# Fitting a minibinder to ATP phosphoribosyltransferase

This site on ATP phosphoribosyltransferase from Lacticaseibacillus paracasei posed a problem of mixed chemistry. Nonpolar side chains on its strands and helices lay among arginines, lysines and glutamines, so a binder had to cover greasy surface while leaving the polar groups access to water or to a suitable partner.

Target sequence: MTLTIALTKGRTETQVLPLLAAAGIHCEAIQAKSRRLIFADDPSFHFILVKAPEVLTYLNHGTVDIGIVGSDILAEQGHRQFDMLDLNTGRCRFILASTADFDPKQTKRKLIATKYPHIAQQYFQKQGEDVEIIKIEGSVELAPLTGMADAIVDITETGTTLRENHLKVFAELASVSTHLVVNRLALKQKRTEIYQLIQSLQKVRPQEASL

Starting minibinder, 69 residues: SALDIAERLVEEFPDNAYLHKAYYDLKLDLEGEDDEEEEEVLEELMFVSFVPTEEFFELMDEFLDAADQ

A model of the two together, with the target as the first chain:
């Protein structure tokens, strides 16, 4: 039986393809520089390269059996599919950041700029704090620098952009990485193939992430 | 029953957010009321990592078979 995989294109694709190859999947056509989006070169595994937010769209509609996507997307958009394996690639941190002048204990209601309103809302709700959230699609780092917001919630890998803009981390909310997610119906219909793939990837995934 | 097996799954694998979601949804469908405590667990597990064991696959097979009945 053939498994169809929605793979997040770009950095996720670059980091995950070596694992898929090590698990025995023929990835040569995907690894070639081309504009192709659909790959059926392996007899057991077909691929669709999509943008990260679209992975859940294809997975929820049942067009693909498996999605490979960041846990930031899973957490922000929500999903009802089987989250079956942390591949431990693409490790990033969700952080609360602002300028050095920011007082995380201020009594004034905080204004938080973020691309991830659901994640931000959940974090402050769990802290017992009422905040105002502004969704910003572009460079959220500008918000505290211009006084548009008190702080930001965003992801960072190395912290370089934060440091170059004189921003400090005041809290780390979560660690995120690339996950393998399985459509609920596909797990019933293609169980053996899906389990075999997951077990093969477990053997080759990075075992410990450095922060 | 599928609910009993789902409860075993969340007890055996307490850090798997999907299993908690499956248990919550099934309990809601069968009992008709929100389990606020389980919903809170789901939110806390949003970012927790999971790597399956052989015991997970075996119990998951039991759950999927029971859910079909």
């Amino acid at each position: 039986m053939t498994l169809t995989i929605a793979l997040t294109k770009g950095r996720t694709e670059t980091q995950v393809l070596p694992l898929l190859a090590a698990a025995g999947i023929h990835c040569e056509a995907i690894q070639a520089k081309s504009r192709r989006l659909i790959f059926a070169d392996d007899p057991s595994f077909h691929f669709i390269l999509v943008k990260a937010p679209e992975v859940l769209t294809y997975l929820n509609h049942g067009t693909v059996d498996i999605g490979i996507v960041g846990s930031d997307i899973l957490a922000e958009q929500g999903h009802r599919q089987f989250d079956m394996l942390d591949l431990n690639t693409g490790r990033c941190r969700f952080i609360l950041a602002s300028t050095a002048d920011f007082d995380p204990k201020q009594t004034k209601r905080k204004l938080i700029a973020t691309k991830y309103p659901h994640i931000a809302q959940q974090y402050f709700q769990k802290q017992g704090e009422d905040v105002e959230i502004i969704k910003i699609e572009g460079s959220v780092e500008l918000a505290p620098l211009t006084g548009m917001a008190d702080a930001i919630v965003d992801i960072t890998e190395t912290g370089t952009t934060l440091r170059e803009n004189h921003l400090k981390v005041f809290a780390e909310l979560a660690s995120v990485s690339t996950h393998l997610v399985v459509n609920r119906l596909a797990l019933k219909q293609k169980r053996t193939e899906i389990y075999q793939l997951i077990q093969s990837l477990q053997k080759v995934r990075p075992q410990e992430a450095s922060l | 029953s599928a609910l009993d097996i789902a409860e075993r799954l969340v007890e055996e694998f307490p850090d798997n957010a999907y299993l908690h979601k499956a248990y919550y949804d099934l309990k809601l469908d069968l009992e008709g009321e929100d389990d606020e405590e389980e919903e809170e667990v789901l939110e806390e597990l949003m970012f927790v990592s999971f790597v399956p064991t052989e015991e997970f696959f075996e119990l998951m097979d039991e759950f999927l078979d029971a859910a079909d009945q």

All structures and changes in binding described here were computed, and none was checked by experiment.

In the starting model, the binder's helix 2 lay against target R80, Q81 and F82, and helix 3 met target Q122. The following loop set F47 among target A75, F94, I119, A174 and V176, then ran along the target strand from M84 to D86. Helix 4 presented F57, D61 and L64 to the target's helical surface around L187, R191 and Y195. Each mutant was made from the current lead, the best design up to that point, and compared with it.

## The helical face and the connecting loop

The first mutant combined the binder replacements D25M and F57E, and was predicted to be deleterious. D25 had only grazed target R80, whereas F57 had rested against target Y195, I198 and Q199. The mutant gave no reliable bound structure. A carboxylate on that largely nonpolar patch was the likelier culprit, although the two replacements were not separated.

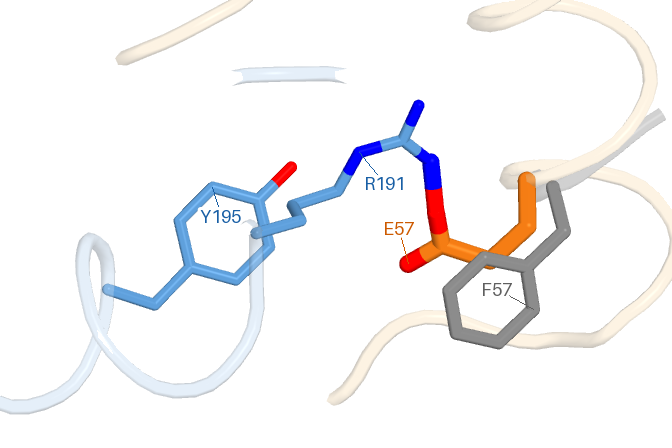
F57E near target R191 and Y195, with the old binder laid onto the new pose; in close-ups the old side chain is gray, the new one orange and the target's residues blue. Dashes in these pictures mark polar contacts in a single prediction; the text goes by what most predictions agree on, which may be fewer bonds.

With Y23R, E43N and V51E, computed binding went up, and this mutant became the current lead. V51 had packed against target L85 and Q202; glutamate instead hydrogen-bonded to Q202 and formed a salt bridge with target R205. N43 touched target Q122 without the former hydrogen bond, and position 23 had no lasting contact either way. The new charge pair plausibly helped offset a lost backbone hydrogen bond between binder F50 and target D86, but the gain belonged to the combination.

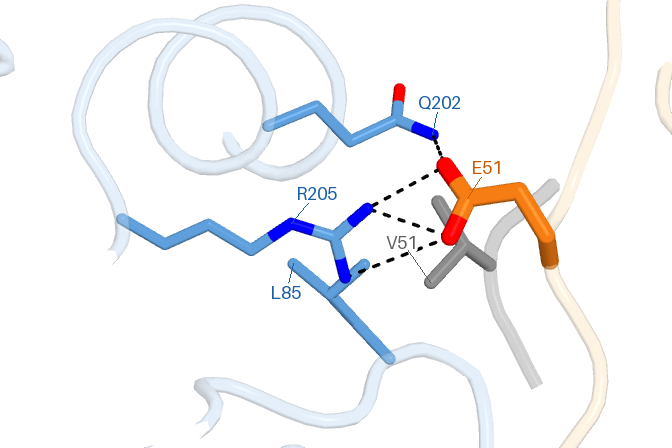
V51E with target L85, Q202 and R205.

Together, V41E, N43V and E51V were predicted to be neutral, so the lead stood. V51 gave up the salt bridge and returned to target L85 and Q202, V43 reached target H118 as well as Q122, and position 41 stayed out of contact. New interactions, including one between binder D25 and target R80, may have compensated for the missing glutamate.

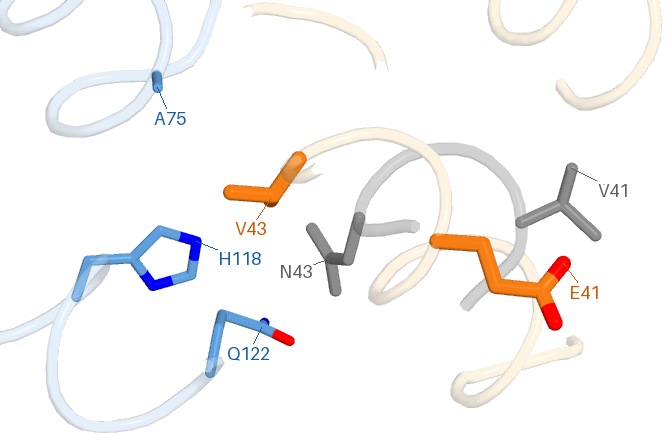
N43V and V41E with target A75, H118 and Q122.

D25F alone left computed binding about level and was not kept. The ring found target R80, where the aspartate had made no stable contact, but elsewhere binder S49 lost its hydrogen bond to target D86 and binder F56 left target M84. Gains and losses appeared to cancel.

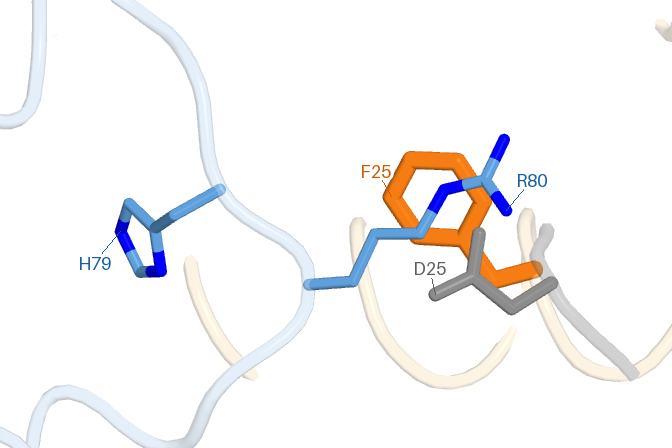
D25F beside target H79 and R80.

## The nonpolar patches and their rims

For Y18M, F47I and L64Y, the predicted effect was strongly negative. Y18 had covered target F82, F47 had occupied its nonpolar pocket, and L64 had lain against target L187, K188 and R191. No dependable pose emerged. A shorter, branched isoleucine might fill the pocket poorly, but changing all these packing residues at once obscured the cause.

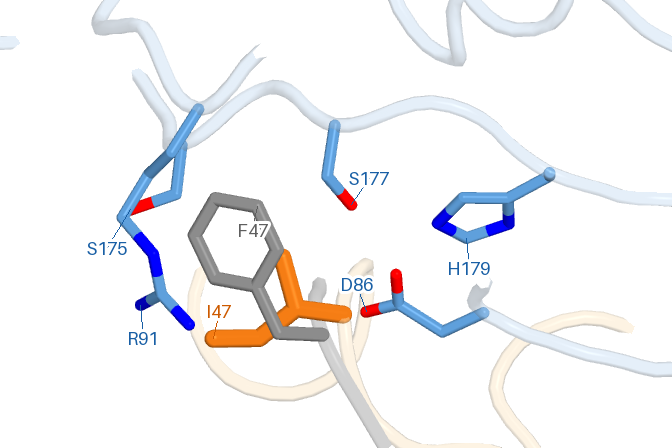
F47I with target D86, R91, S175, S177 and H179, the old binder superimposed on the new pose.

The pair N43D and D65E had a neutral predicted effect and was set aside. D43 added a hydrogen bond to target H118 while staying against Q122. E65 lost the salt bridge that D65 had made with target R191, although binder E54 picked up that arginine. The polar contacts seemed to have been redistributed without net benefit.

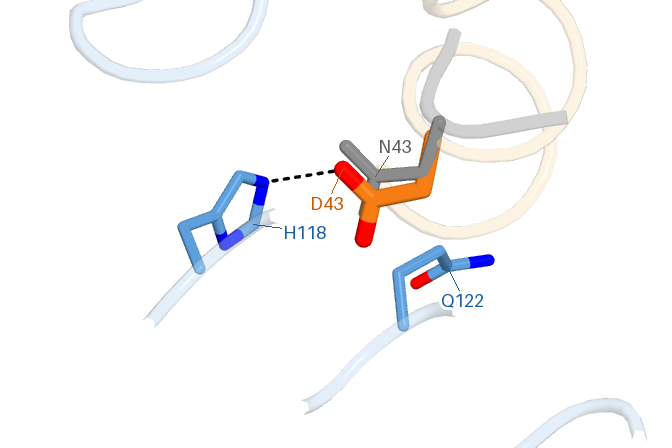
N43D beside target H118 and Q122.

A67V was predicted to be slightly beneficial and was carried forward. Both alanine and valine only brushed target R184, and binder Y18 gained a contact with target R80 elsewhere. The local contacts did not explain this small gain.

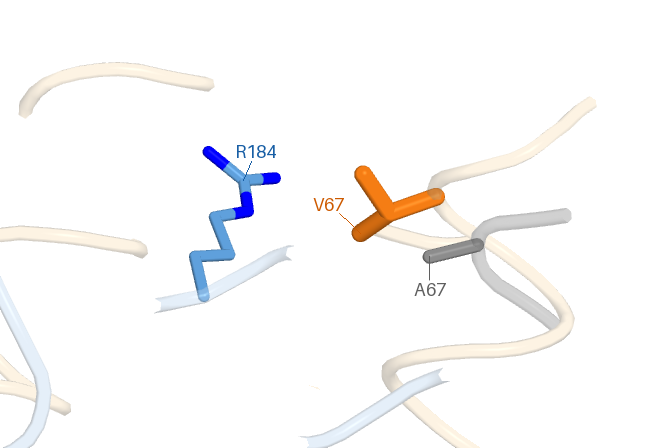
A67V near target R184.

## The loop beside target Q202 and R205

When E51V was made alone, computed binding went down. The hydrogen bond to target Q202 and the salt bridge to R205 disappeared, and valine scarcely reached either residue. Binder D61 and D65 also lost polar contacts. This isolated comparison suggested that a carboxylate suited the polar edge better than a small hydrophobe, and E51 stayed.

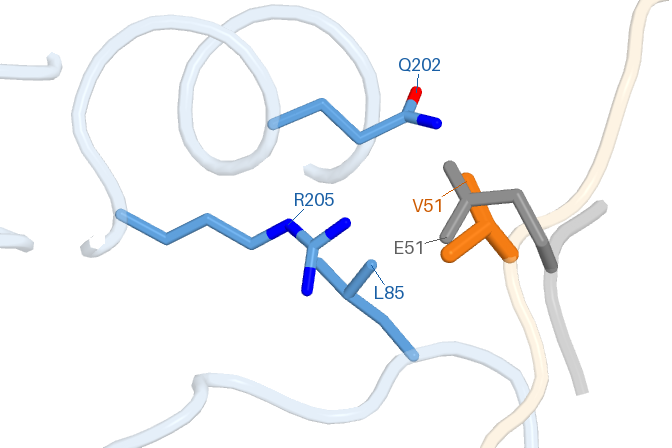
E51V with target L85, Q202 and R205.

A mutant carrying A17K, K21Q and E51A was predicted to be neutral, leaving the lead unchanged. Alanine lost the polar bonds to target Q202 and R205, K17 left target H79, and position 21 moved from H79 to R80. Meanwhile binder Y18 gained a hydrogen bond to H79, and binder N16 one to the backbone of target D83. Losing E51 again seemed tolerable when other contacts rearranged.

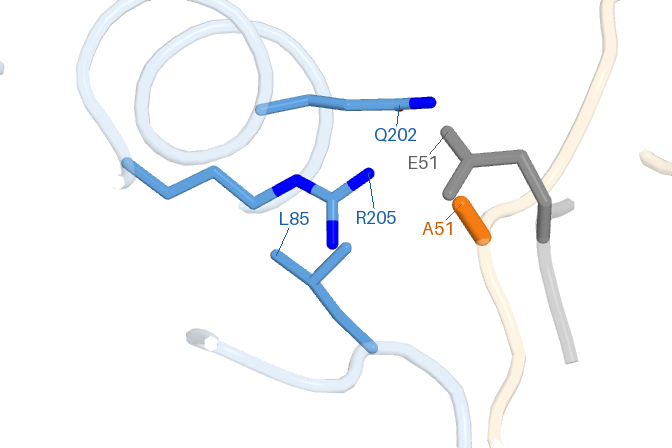
E51A with target L85, Q202 and R205.

With E51L, E54L and L64D, the modelled interface deteriorated sharply. The binder could not be placed with confidence. Leucine could not reproduce the polar bonds of E51, while E54 had hardly touched target Q199. Aspartate at 64 removed a hydrophobe from target L187 and K188, and may have been costly to strip of water despite the nearby positive charge.

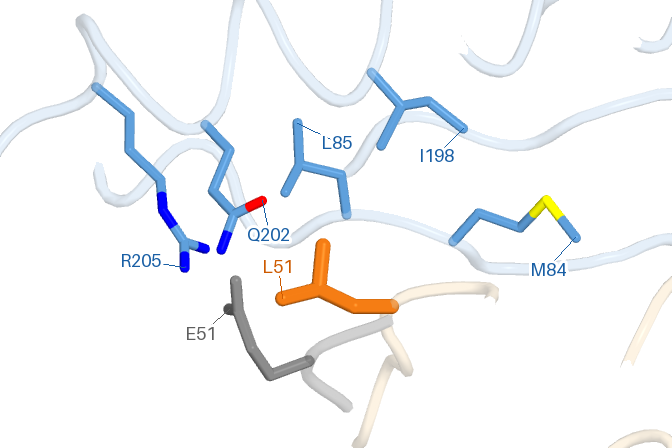
E51L among target M84, L85, I198, Q202 and R205.

## Helix 4 against target Y195

The predicted effect of F57Y with V67A was negative, and the bound arrangement was uncertain. F57 had nestled among target M84, Y195 and I198, where an added hydroxyl might have lacked a partner. However, V67A also undid an earlier slight gain, so the tyrosine could not take all the blame.

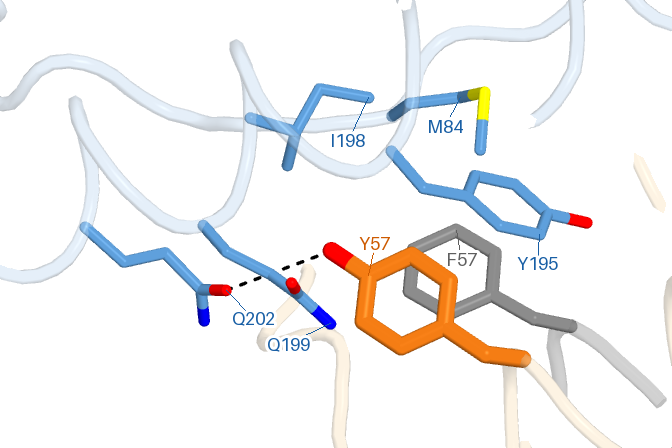
F57Y among target M84, Y195, I198, Q199 and Q202.

The predicted effect of K21Q, E54N and D61W was positive, and all three entered the current lead. D61 had formed a salt bridge with target R191 and a hydrogen bond with Y195. Tryptophan gave up those bonds but still packed against both residues, and it reached target L187, hydrogen-bonding to its backbone. N54 now packed against Y195 and hydrogen-bonded to it, while Q21 largely withdrew from target H79. The helix 4 replacements may have been complementary, with the indole covering more surface and the amide taking over the bond to the tyrosine.

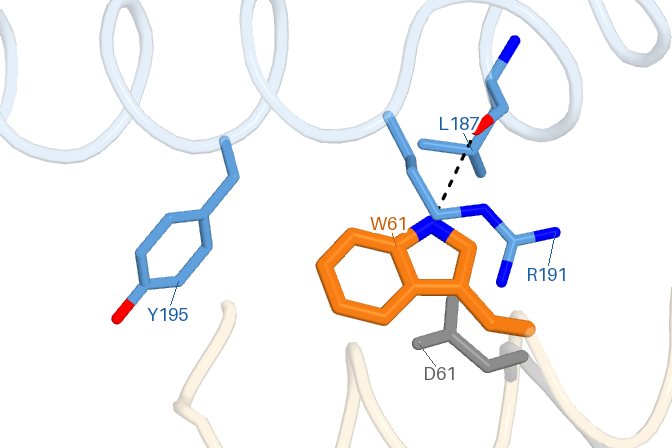
D61W with target L187, R191 and Y195.

## Around target F82 and away from the contact surface

Combining D25F, L28E and F63Y sent computed binding far down, with no trustworthy pose. None of the original residues had held a steady target contact, so lost contacts offered no explanation. A charge in place of L28 might have disturbed the binder's own packing.

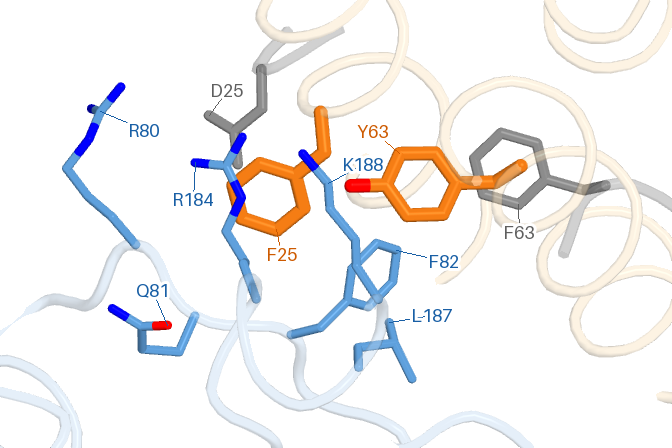
D25F and F63Y with target R80, Q81, F82, R184, L187 and K188, the old binder overlaid on the new pose.

D25F and F63Y without L28E were predicted to be neutral and were not adopted. F25 spread over target H79, R80, Q81, F82 and R184, and Y63 just reached F82. The pose shifted, moving binder Y18 from target R80 and Q81 to D83 and M84, so the new packing came with losses. The comparison implicated L28E in the preceding drop, at least alongside these two replacements.

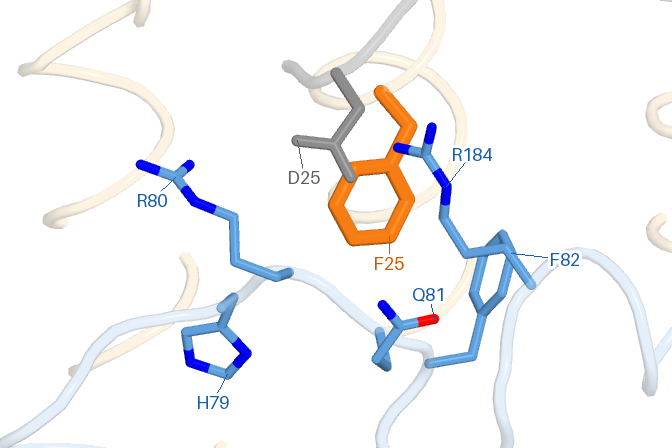
D25F with target H79, R80, Q81, F82 and R184, the old binder overlaid on the new pose.

N16W, E51D and L64Y together were predicted to be strongly deleterious. Yet W16, where asparagine had barely reached the target, covered F82, D83 and M84, and D51 kept the bonds to target Q202 and R205. Y64 retained the leucine's neighbours and added a hydrogen bond to the backbone of target R184. Binder A17, N43 and S49 lost interactions, but the contacts did not readily account for so large a decline.

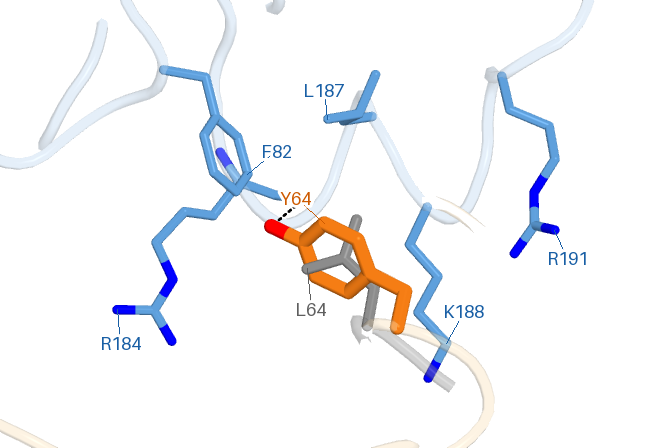
L64Y among target F82, R184, L187, K188 and R191.

With E38I and F63Y, the modelled interface improved, giving a new lead. Neither position held a steady target contact before or after. Elsewhere, binder F50 gained packing against target M84 and binder L64 left target F82. An indirect effect on the binder's own structure was possible, but the contacts did not establish one.

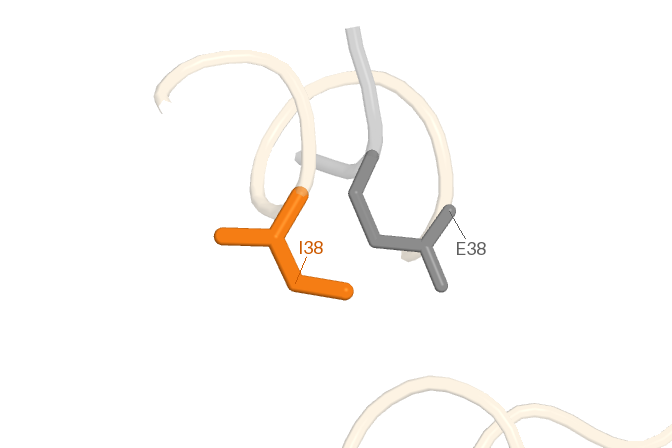
E38I, with no target residue close enough to be drawn.

## The loop and its flanking helices

Computed binding fell steeply with P52Q, N54W and F57V, and no convincing complex was obtained. P52 had lain against target M84 and L85, N54 had bonded to Y195, and F57 had contacted target M84, L187, Y195 and I198. Losing proline could have loosened the loop, tryptophan may not have fitted where the amide had, and valine was probably too short to span the phenylalanine's patch.

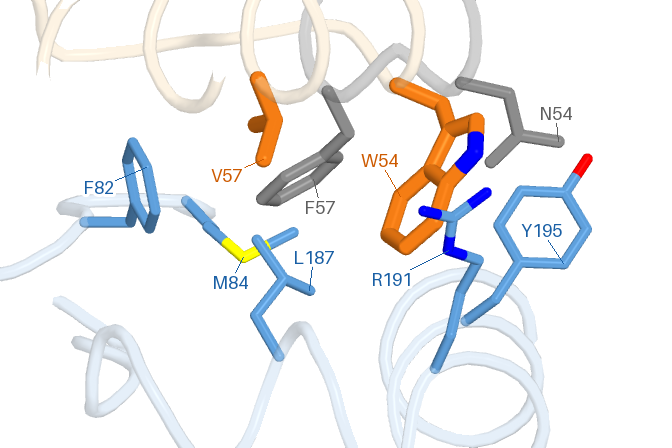
F57V and N54W with target F82, M84, L187, R191 and Y195, the old binder superimposed on the new pose.

The set L19W, M46I and P52M had a large negative predicted effect and left the pose unresolved. L19 had only skimmed target F82, while the flexible M46 had fitted against target A75, H118 and Q122, a shape isoleucine might not match. Proline 52 was again removed, which hinted at its importance without isolating it.

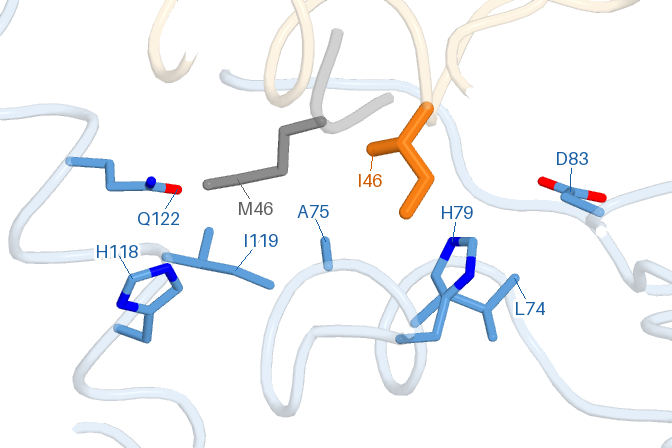
M46I with target L74, A75, H79, D83, H118, I119 and Q122.

For E44W with E51H, the modelled interface deteriorated greatly, and no reliable placement was found. The glutamates had paired with target K126 and R205, respectively. Neither replacement supplied a negative charge, so losing both salt bridges was a plausible cause, as was the added bulk.

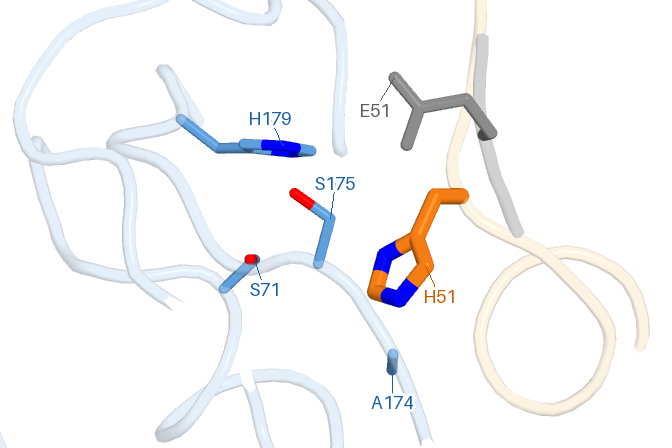
E51H with target S71, A174, S175 and H179, the old binder laid onto the new pose.

## The interface as a whole

The best design was the lead that acquired E38I and F63Y, and it also carried K21Q, Y23R, E43N, V51E, E54N, D61W and A67V. Its predicted binding was far better than that of the starting design, and its interface was modelled with confidence.

Final sequence: SALDIAERLVEEFPDNAYLHQARYDLKLDLEGEDDEEIEEVLNELMFVSFEPTNEFFELMWEYLDAVDQ

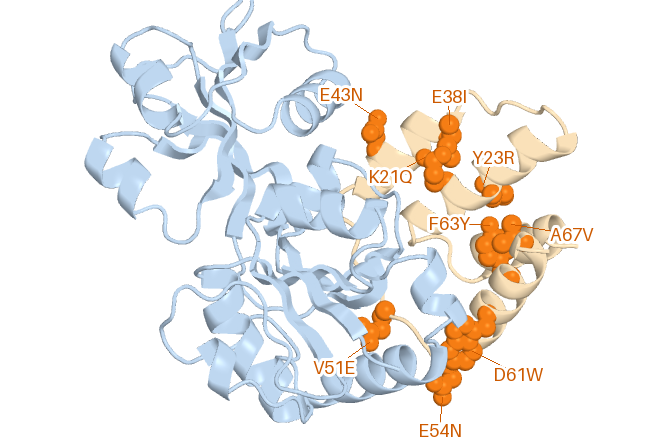
The whole final complex, with the target pale blue, the binder pale orange and side chains that differ from the start as orange spheres.

The predictions favored a nonpolar centre on the binder: F47 in the pocket around target F94 and I119, M46 against A75, F50 and P52 along the strand at M84, F57 against Y195 and I198, and L64 against L187. Binder Y18 and M60 covered target F82. Beside target R191 and Y195, they favored a large aromatic hydrogen-bond donor at 61 with a small amide at 54, though these were tested only together and with K21Q.

Around that centre, the preferred models matched the target's basic rim with binder acids: E51 with R205, E44 with K126, D65 with R191, and D68 with R184 and K188. Only E51 was tested alone, and its loss could be offset. Small polar residues at 43 and 49 supplied hydrogen bonds to target Q122 and D86.

The predictions disfavored combinations that put charge at binder 28, 57 or 64, reshaped F47, F57 or L64, or removed P52, although each of those lessons rested on mutants with several replacements. Extra aromatic contact at 16 or 25 brought no predicted gain. Overall, they favored keeping the fitted hydrophobic side chains intact and giving the target's surrounding polar groups suitable partners.